Tuning a minibinder against an archaeal MoaD/ThiS family protein

Target sequence: MPKIRVKLFANLREFTGTKELDVDSGTVRDVLQKLCRKFPGFEKMIFDGEKIKPYINVFLNGMNVLDNGGLETMLHTDDEIAIFPPVSGG

Starting binder, 63 residues: QEEEESVSEELFRKLMELMLEFAKKKGTTTAENIFKNLVKNGSDYLSAAQAMLEYLEDELEEQ

Modelled complex:
């Protein structure tokens, strides 16, 4: 399985106590599912059923995943996933 | 979106400094693209800028 660097920001970083971690995964969806298993409650922050919540931003090497291949995008070793929650002041 | 405010002005100036430093190191528009997507997806400019600074600081420390 490819080794993927995952970076968490804002309240995701606070919730998990983790700013970055390595995950062995072949797709973006599998990365997210592994995060949900590792951090109880994480799924409620990013998923609405089977879909990512509105305003959650997931980037693969700086490119928004939902605009480009979706969660089934294939990953390669040293790919970086950055996850931002909604970052509004309200 | 040409809203100018003294606090946000200083924040965006700092953001531009880090984005330029990042571009010299990586040679891409990756950081600019992330910022544009955060704003496009409903984040206000101040919150997006703060999140972007956090991102840039992390990436520059690894480089």
């Amino acid at each position: 399985m490819p080794k993927i660097r995952v970076k968490l920001f804002a309240n995701l970083r606070e919730f998990t106590g983790t700013k970055e971690l390595d995950v062995d995964s072949g797709t973006v969806r599998d990365v997210l599912q592994k995060l949900c298993r590792k951090f109880p409650g994480f799924e409620k922050m990013i998923f609405d059923g089977e879909k990512i919540k509105p305003y959650i931003n997931v980037f693969l090497n700086g490119m928004n995943v939902l605009d480009n291949g979706g969660l089934e995008t294939m990953l390669h070793t040293d790919d970086e996933i950055a996850i931002f929650p909604p970052v509004s002041g309200g | 979106q040409e809203e100018e405010e003294s606090v946000s002005e200083e924040l965006f100036r700092k953001l531009m400094e880090l984005m330029l430093e990042f571009a010299k190191k990586k040679g891409t528009t990756t950081a600019e693209n992330i910022f544009k997507n955060l704003v496009k997806n409903g984040s206000d400019y101040l919150s997006a800028a703060q999140a972007m600074l956090e991102y840039l600081e992390d990436e520059l420390e690894e480089q």

The site on this MoaD/ThiS family protein centred on three strand phenylalanines, Phe9, Phe59 and Phe84, bordered by charged residues such as Lys7 and Arg13 and by the target's C-terminal tail. The binder faced it with helices 2 and 3 and the loop between them. All structures and binding changes here were predicted by computation, not observed in experiments. Each variant was built on the baseline, meaning the best design up to that point, and compared with it.

The first variant was V7K+I34M. Binder Val7 had no steady target contact, while Ile34 in helix 2 lay against target Phe59, Gly62 and Phe84. For this variant the predicted affinity improved, and it became the baseline. Met34 kept the same partners, binder Leu38 gained contact with target Phe59, and the new lysine stayed off the interface. Flexible methionine may have fitted between the rings better than branched isoleucine, though it was not tested alone.

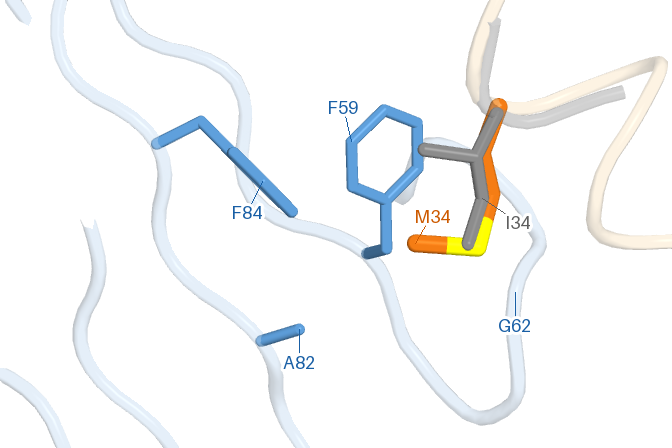
I34M beside target Phe59, Gly62 and Phe84, with the old side chain gray, the new one orange and target residues blue. Dashes in these pictures mark polar contacts in a single prediction; some don't hold up in repeat predictions, and the text doesn't count them.

M34L+L38A changed Met34 and its helix 2 neighbour Leu38, which touched target Asn57, Phe59 and Phe84. After these mutations the predicted affinity was far lower. No reliable pose emerged, so there were no contacts to read, but shortening Leu38 while reshaping position 34 plausibly left the aromatic patch poorly covered.

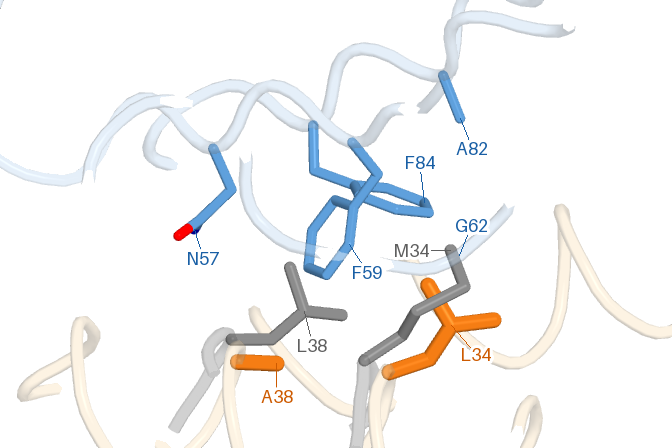
M34L and L38A near target Asn57, Phe59, Gly62 and Phe84.

M34L+E59N paired the same leucine with a change at helix 3 Glu59, which formed a salt bridge with target Lys7 but also sat near the like-charged target Glu80. The computed outcome was a large loss, again without a trustworthy pose. The shared M34L was a suspect, although giving up the salt bridge could also have mattered.

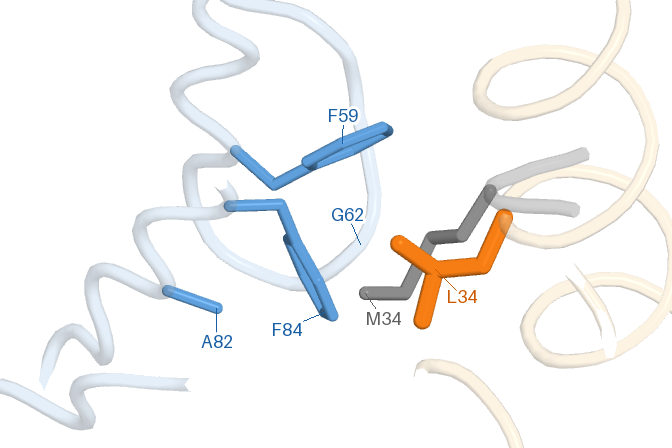
M34L near target Phe59, Gly62 and Phe84.

In Q1S+E54V, binder Gln1 had no lasting contact, and Glu54 in helix 3 rested on target Phe9. The affinity prediction was a large improvement, and both mutations were carried forward. Val54 still lay on Phe9, and Ser1 stayed clear of the target. The likely explanation was that a small hydrophobic side chain suited the ring better than a carboxylate, which is costly to shield from water.

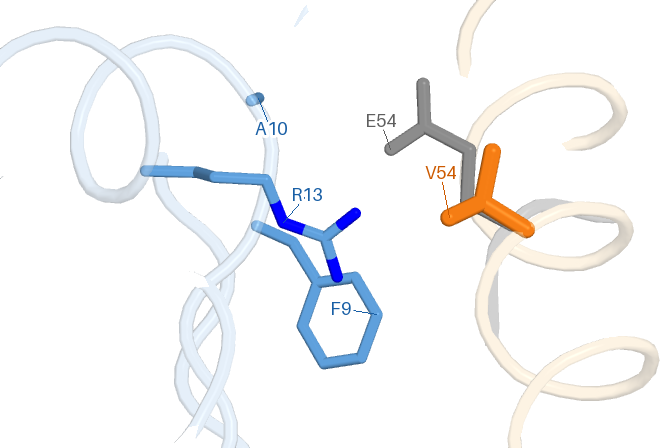
E54V with target Phe9, Ala10 and Arg13.

A51N+V54E altered helix 3 at Ala51, which touched target Phe84, and at Val54 on target Phe9. When introduced, the pair was predicted to impair binding greatly. Both residues kept those partners, and Glu54 added a hydrogen bond to the target Ala10 backbone and a salt bridge to target Arg13. However, binder Ser43 and Asp44 lost their hold on target Val87. The new polar bonds apparently did not repay placing polar groups against two aromatic rings.

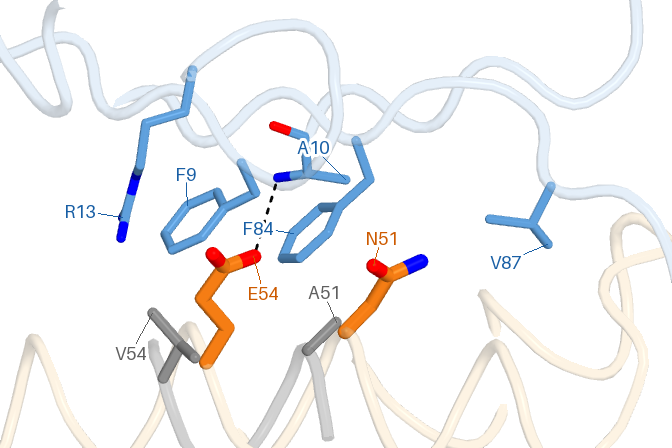
V54E and A51N with target Phe9, Arg13 and Phe84.

L38V+S43N changed Leu38, on target Asn57, Phe59 and Phe84, and loop residue Ser43, which lay against target Val87 and hydrogen bonded to its backbone. Modelled binding deteriorated sharply. Val38 reached only Phe59, and Asn43 merely grazed target Pro86 and Val87. Binder Asp44 lost its bonds to target Val87 and Gly89, and binder Ser47 came off target Ser88. Both the central packing and the grip on the tail seemed to suffer.

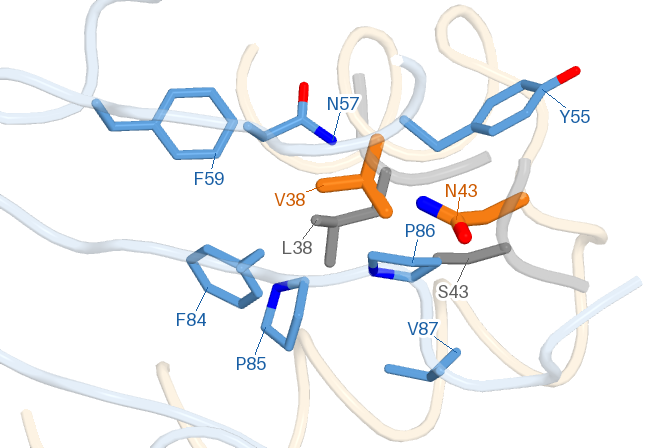
L38V and S43N among target Asn57, Phe59, Phe84, Pro86 and Val87.

L38V+S43W replaced the same two residues, this time with a large aromatic in the loop. For this variant the predicted affinity declined steeply. Trp43 lay on target Phe84, Pro85 and Val87, and a few contacts appeared elsewhere, but Val38 again fell short of Phe84 and the same tail contacts disappeared. Added bulk evidently could not make up for leucine's reach and the loop's hydrogen bonds.

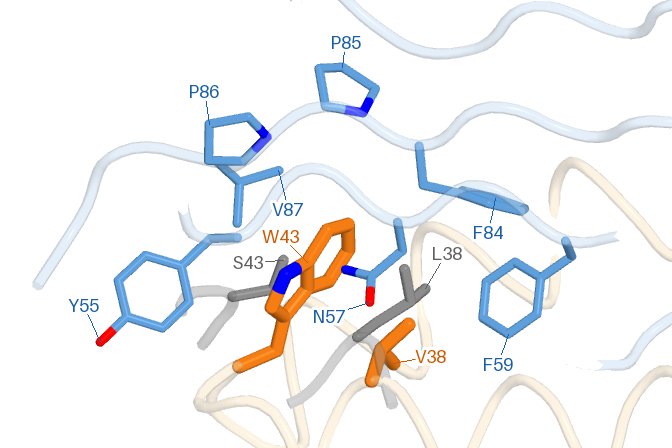
S43W and L38V with target Phe59, Phe84, Pro85 and Val87.

T30Y+D58W changed helix 2 Thr30, against target Gly62, and helix 3 Asp58, which by then only brushed target Lys7. After these mutations the expected affinity was much lower, and the complex could not be placed with confidence. Either large ring might have crowded its edge of the site.

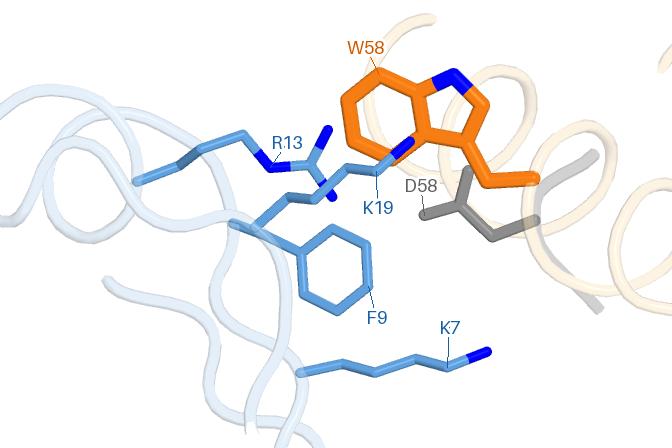
D58W, laid onto the earlier design's pose, near target Lys7, Phe9, Arg13 and Lys19.

L46I+D58E changed that same Asp58 along with helix 3 Leu46, which had no steady target contact. The predicted outcome was a gain, making this the new baseline. Glu58 formed a salt bridge with target Arg13, binder Asn33 hydrogen bonded to the target Gly62 backbone, and Ile46 remained off the interface. The extra methylene probably helped the acid reach Arg13, though an indirect effect of Ile46 could not be excluded.

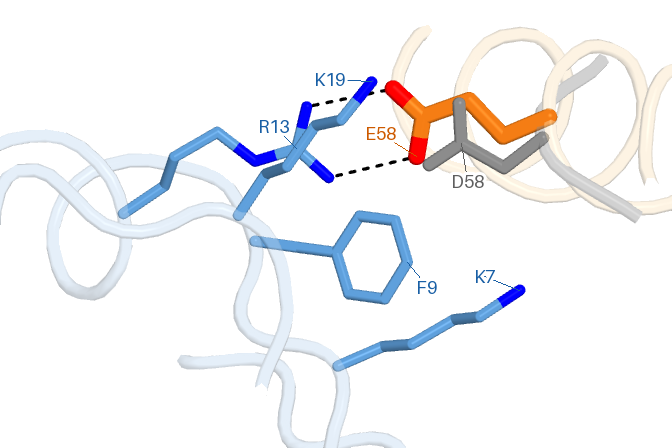
D58E with target Lys7, Phe9, Arg13 and Lys19.

L38M+V54E changed Leu38, on target Asn57, Phe59 and Phe84, and Val54, on target Phe9. The affinity prediction was a large decline from the baseline. Met38 kept both rings but lost Asn57, and binder Asn33 lost its hydrogen bond. Glu54 again paired with target Arg13, which apparently did not offset putting a charge beside Phe9.

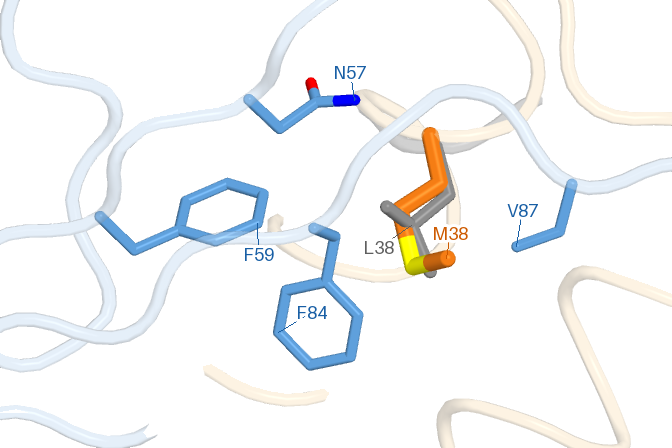
L38M with target Asn57, Phe59 and Phe84.

G42T+V54E combined the same replacement of Val54 with one at loop Gly42, which only skimmed target Tyr55 and Val87. Together they were predicted to weaken binding considerably. Thr42 settled on Val87 and Glu54 bridged to target Arg13, but binder Ser43 and Asn33 lost hydrogen bonds, and binder Asn41 lost its packing on target Asn57. Restoring Glu54 had now accompanied a large predicted loss with three different partners, strongly suggesting that valine mattered here.

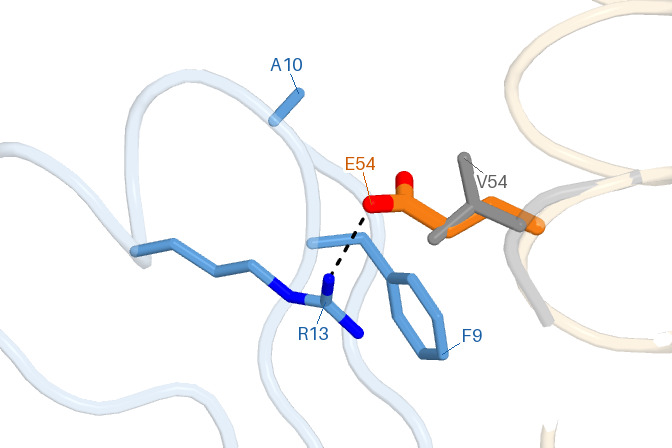
V54E with target Phe9, Ala10 and Arg13.

L38M+A51N changed two residues that both touched target Phe84. Computed binding deteriorated, though less than when either mutation was paired with V54E. Met38 again lost target Asn57, and Asn51 stayed on Phe84. Binder Asn37 gained contacts with target Asn64 and Asp67, while Asn41 lost packing and Asn33 its hydrogen bond. Leucine's shape, alanine's small nonpolar surface, or both seemed to fit better.

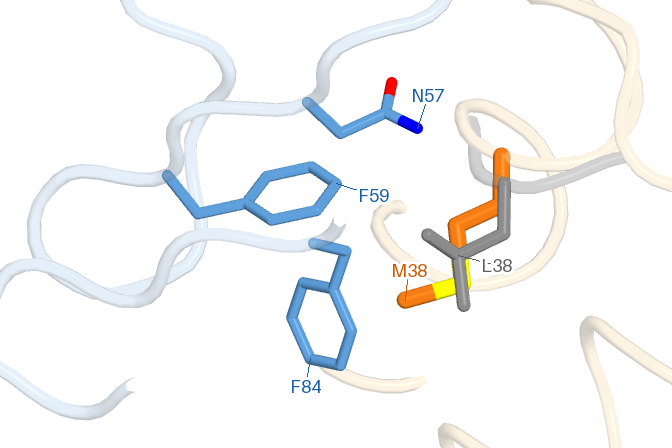
L38M near target Asn57, Phe59 and Phe84.

Y55R+E58D changed binder Tyr55 in helix 3, which lay on target Phe9 and Phe84 and hydrogen bonded to target Glu80, along with Glu58, the partner of target Arg13. For this variant the predicted affinity fell heavily, and no dependable pose was found. Arginine was probably a poor substitute for a ring spanning two phenylalanines, and the shorter acid may have added to the cost.

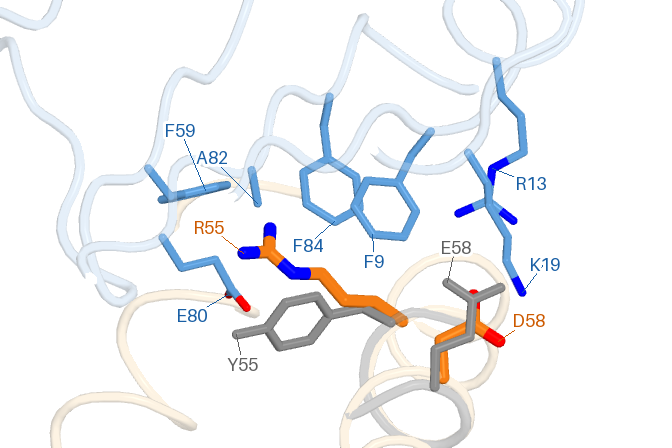
Y55R and E58D, laid onto the earlier design's pose, near target Phe9, Arg13, Glu80 and Phe84.

N41F+E58D shortened Glu58 again and replaced helix 2 Asn41, which touched target Tyr55 and Asn57 and hydrogen bonded to the latter. After these mutations the modelled affinity was far lower. Phe41 touched Asn57 but could not make the hydrogen bond. Asp58 traded target Arg13 for target Lys7, close to the like-charged target Glu20. Binder Lys40 lost its salt bridge to target Asp67, and Asn33 its hydrogen bond. Either mutation could have disturbed this polar rim.

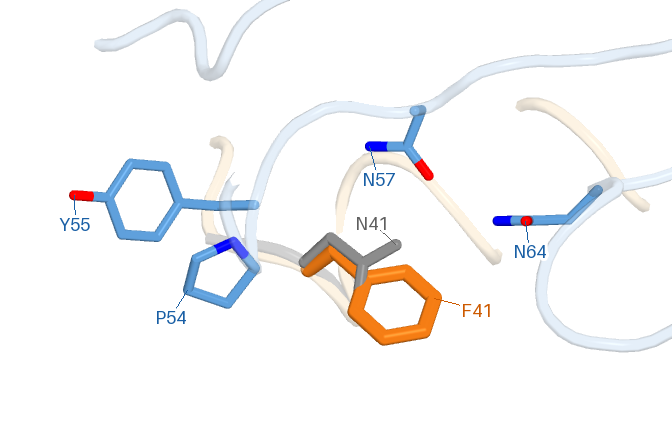
N41F with target Pro54, Tyr55, Asn57 and Asn64.

M34Y+K40E changed Met34, on target Phe59, Gly62 and Phe84, and Lys40, paired with target Asp67. The predicted outcome was a large loss, with no credible pose. Tyrosine may have been too bulky, and the charge reversal would be expected to repel Asp67.

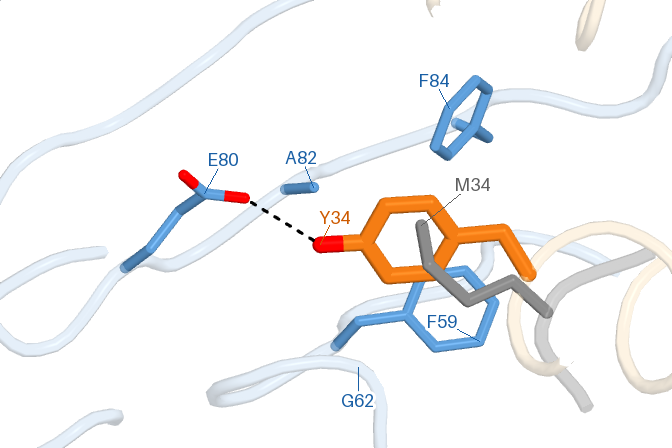
M34Y near target Phe59, Gly62 and Phe84.

S43G+Y55W changed Ser43, bonded to the target Val87 backbone, and binder Tyr55, which met target Phe9, Phe84 and Glu80. The affinity prediction was a steep decline. Trp55 kept all three partners, whereas Gly43 had no steady contact. Losing the loop's anchor was the more visible explanation, though the contacts could not rule out a poorer fit for tryptophan.

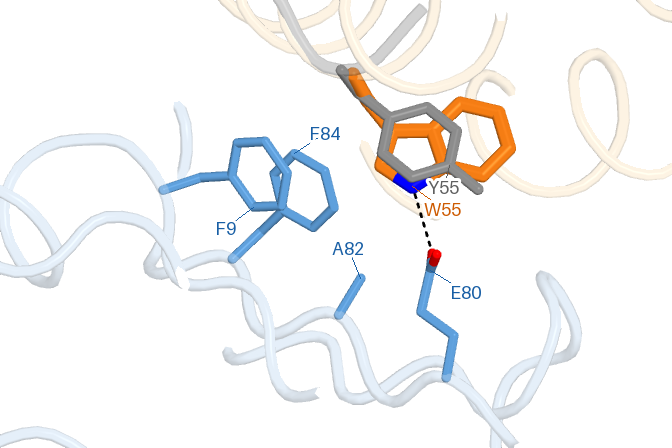
Y55W with target Phe9, Glu80 and Phe84.

The best design overall carried Q1S+V7K+I34M+L46I+E54V+D58E. It was predicted to bind far better than the starting binder, with a confidently modelled interface.

Final sequence: SEEEESKSEELFRKLMELMLEFAKKKGTTTAENMFKNLVKNGSDYISAAQAMLVYLEEELEEQ

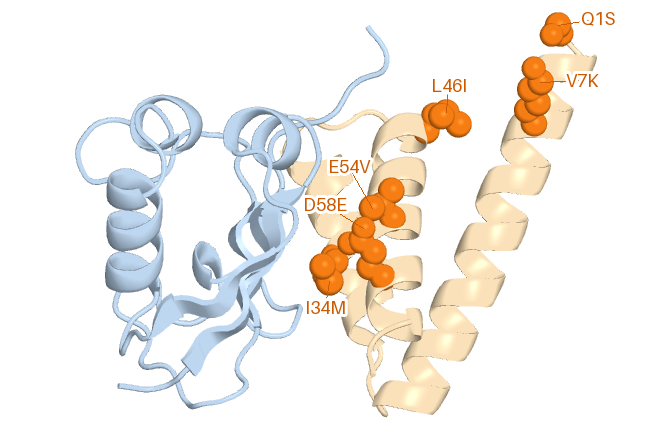
The whole final complex, with the target pale blue, the binder pale orange and side chains differing from the start as orange spheres.

Mutations always came in pairs, so the preferences at individual positions were inferences. The predictions favored a closely fitted nonpolar cover for the target's phenylalanines: binder Met34 and Leu38 on Phe59 and Phe84, a small Ala51 on Phe84, Val54 on Phe9, and binder Tyr55 spanning Phe9 and Phe84 with a hydrogen bond to target Glu80.

Around that core they favored polar groups of the right length: binder Ser43 and Asp44 holding the backbone of the target's tail, binder Asn41 bonded to target Asn57, binder Lys40 opposite target Asp67, and binder Glu58 and Glu59 facing target Arg13 and Lys7. They disfavored variants with glutamate at 54, even when it made a salt bridge, and those that shortened Leu38, replaced Ser43, or put large aromatics at 30, 34, 41 or 58.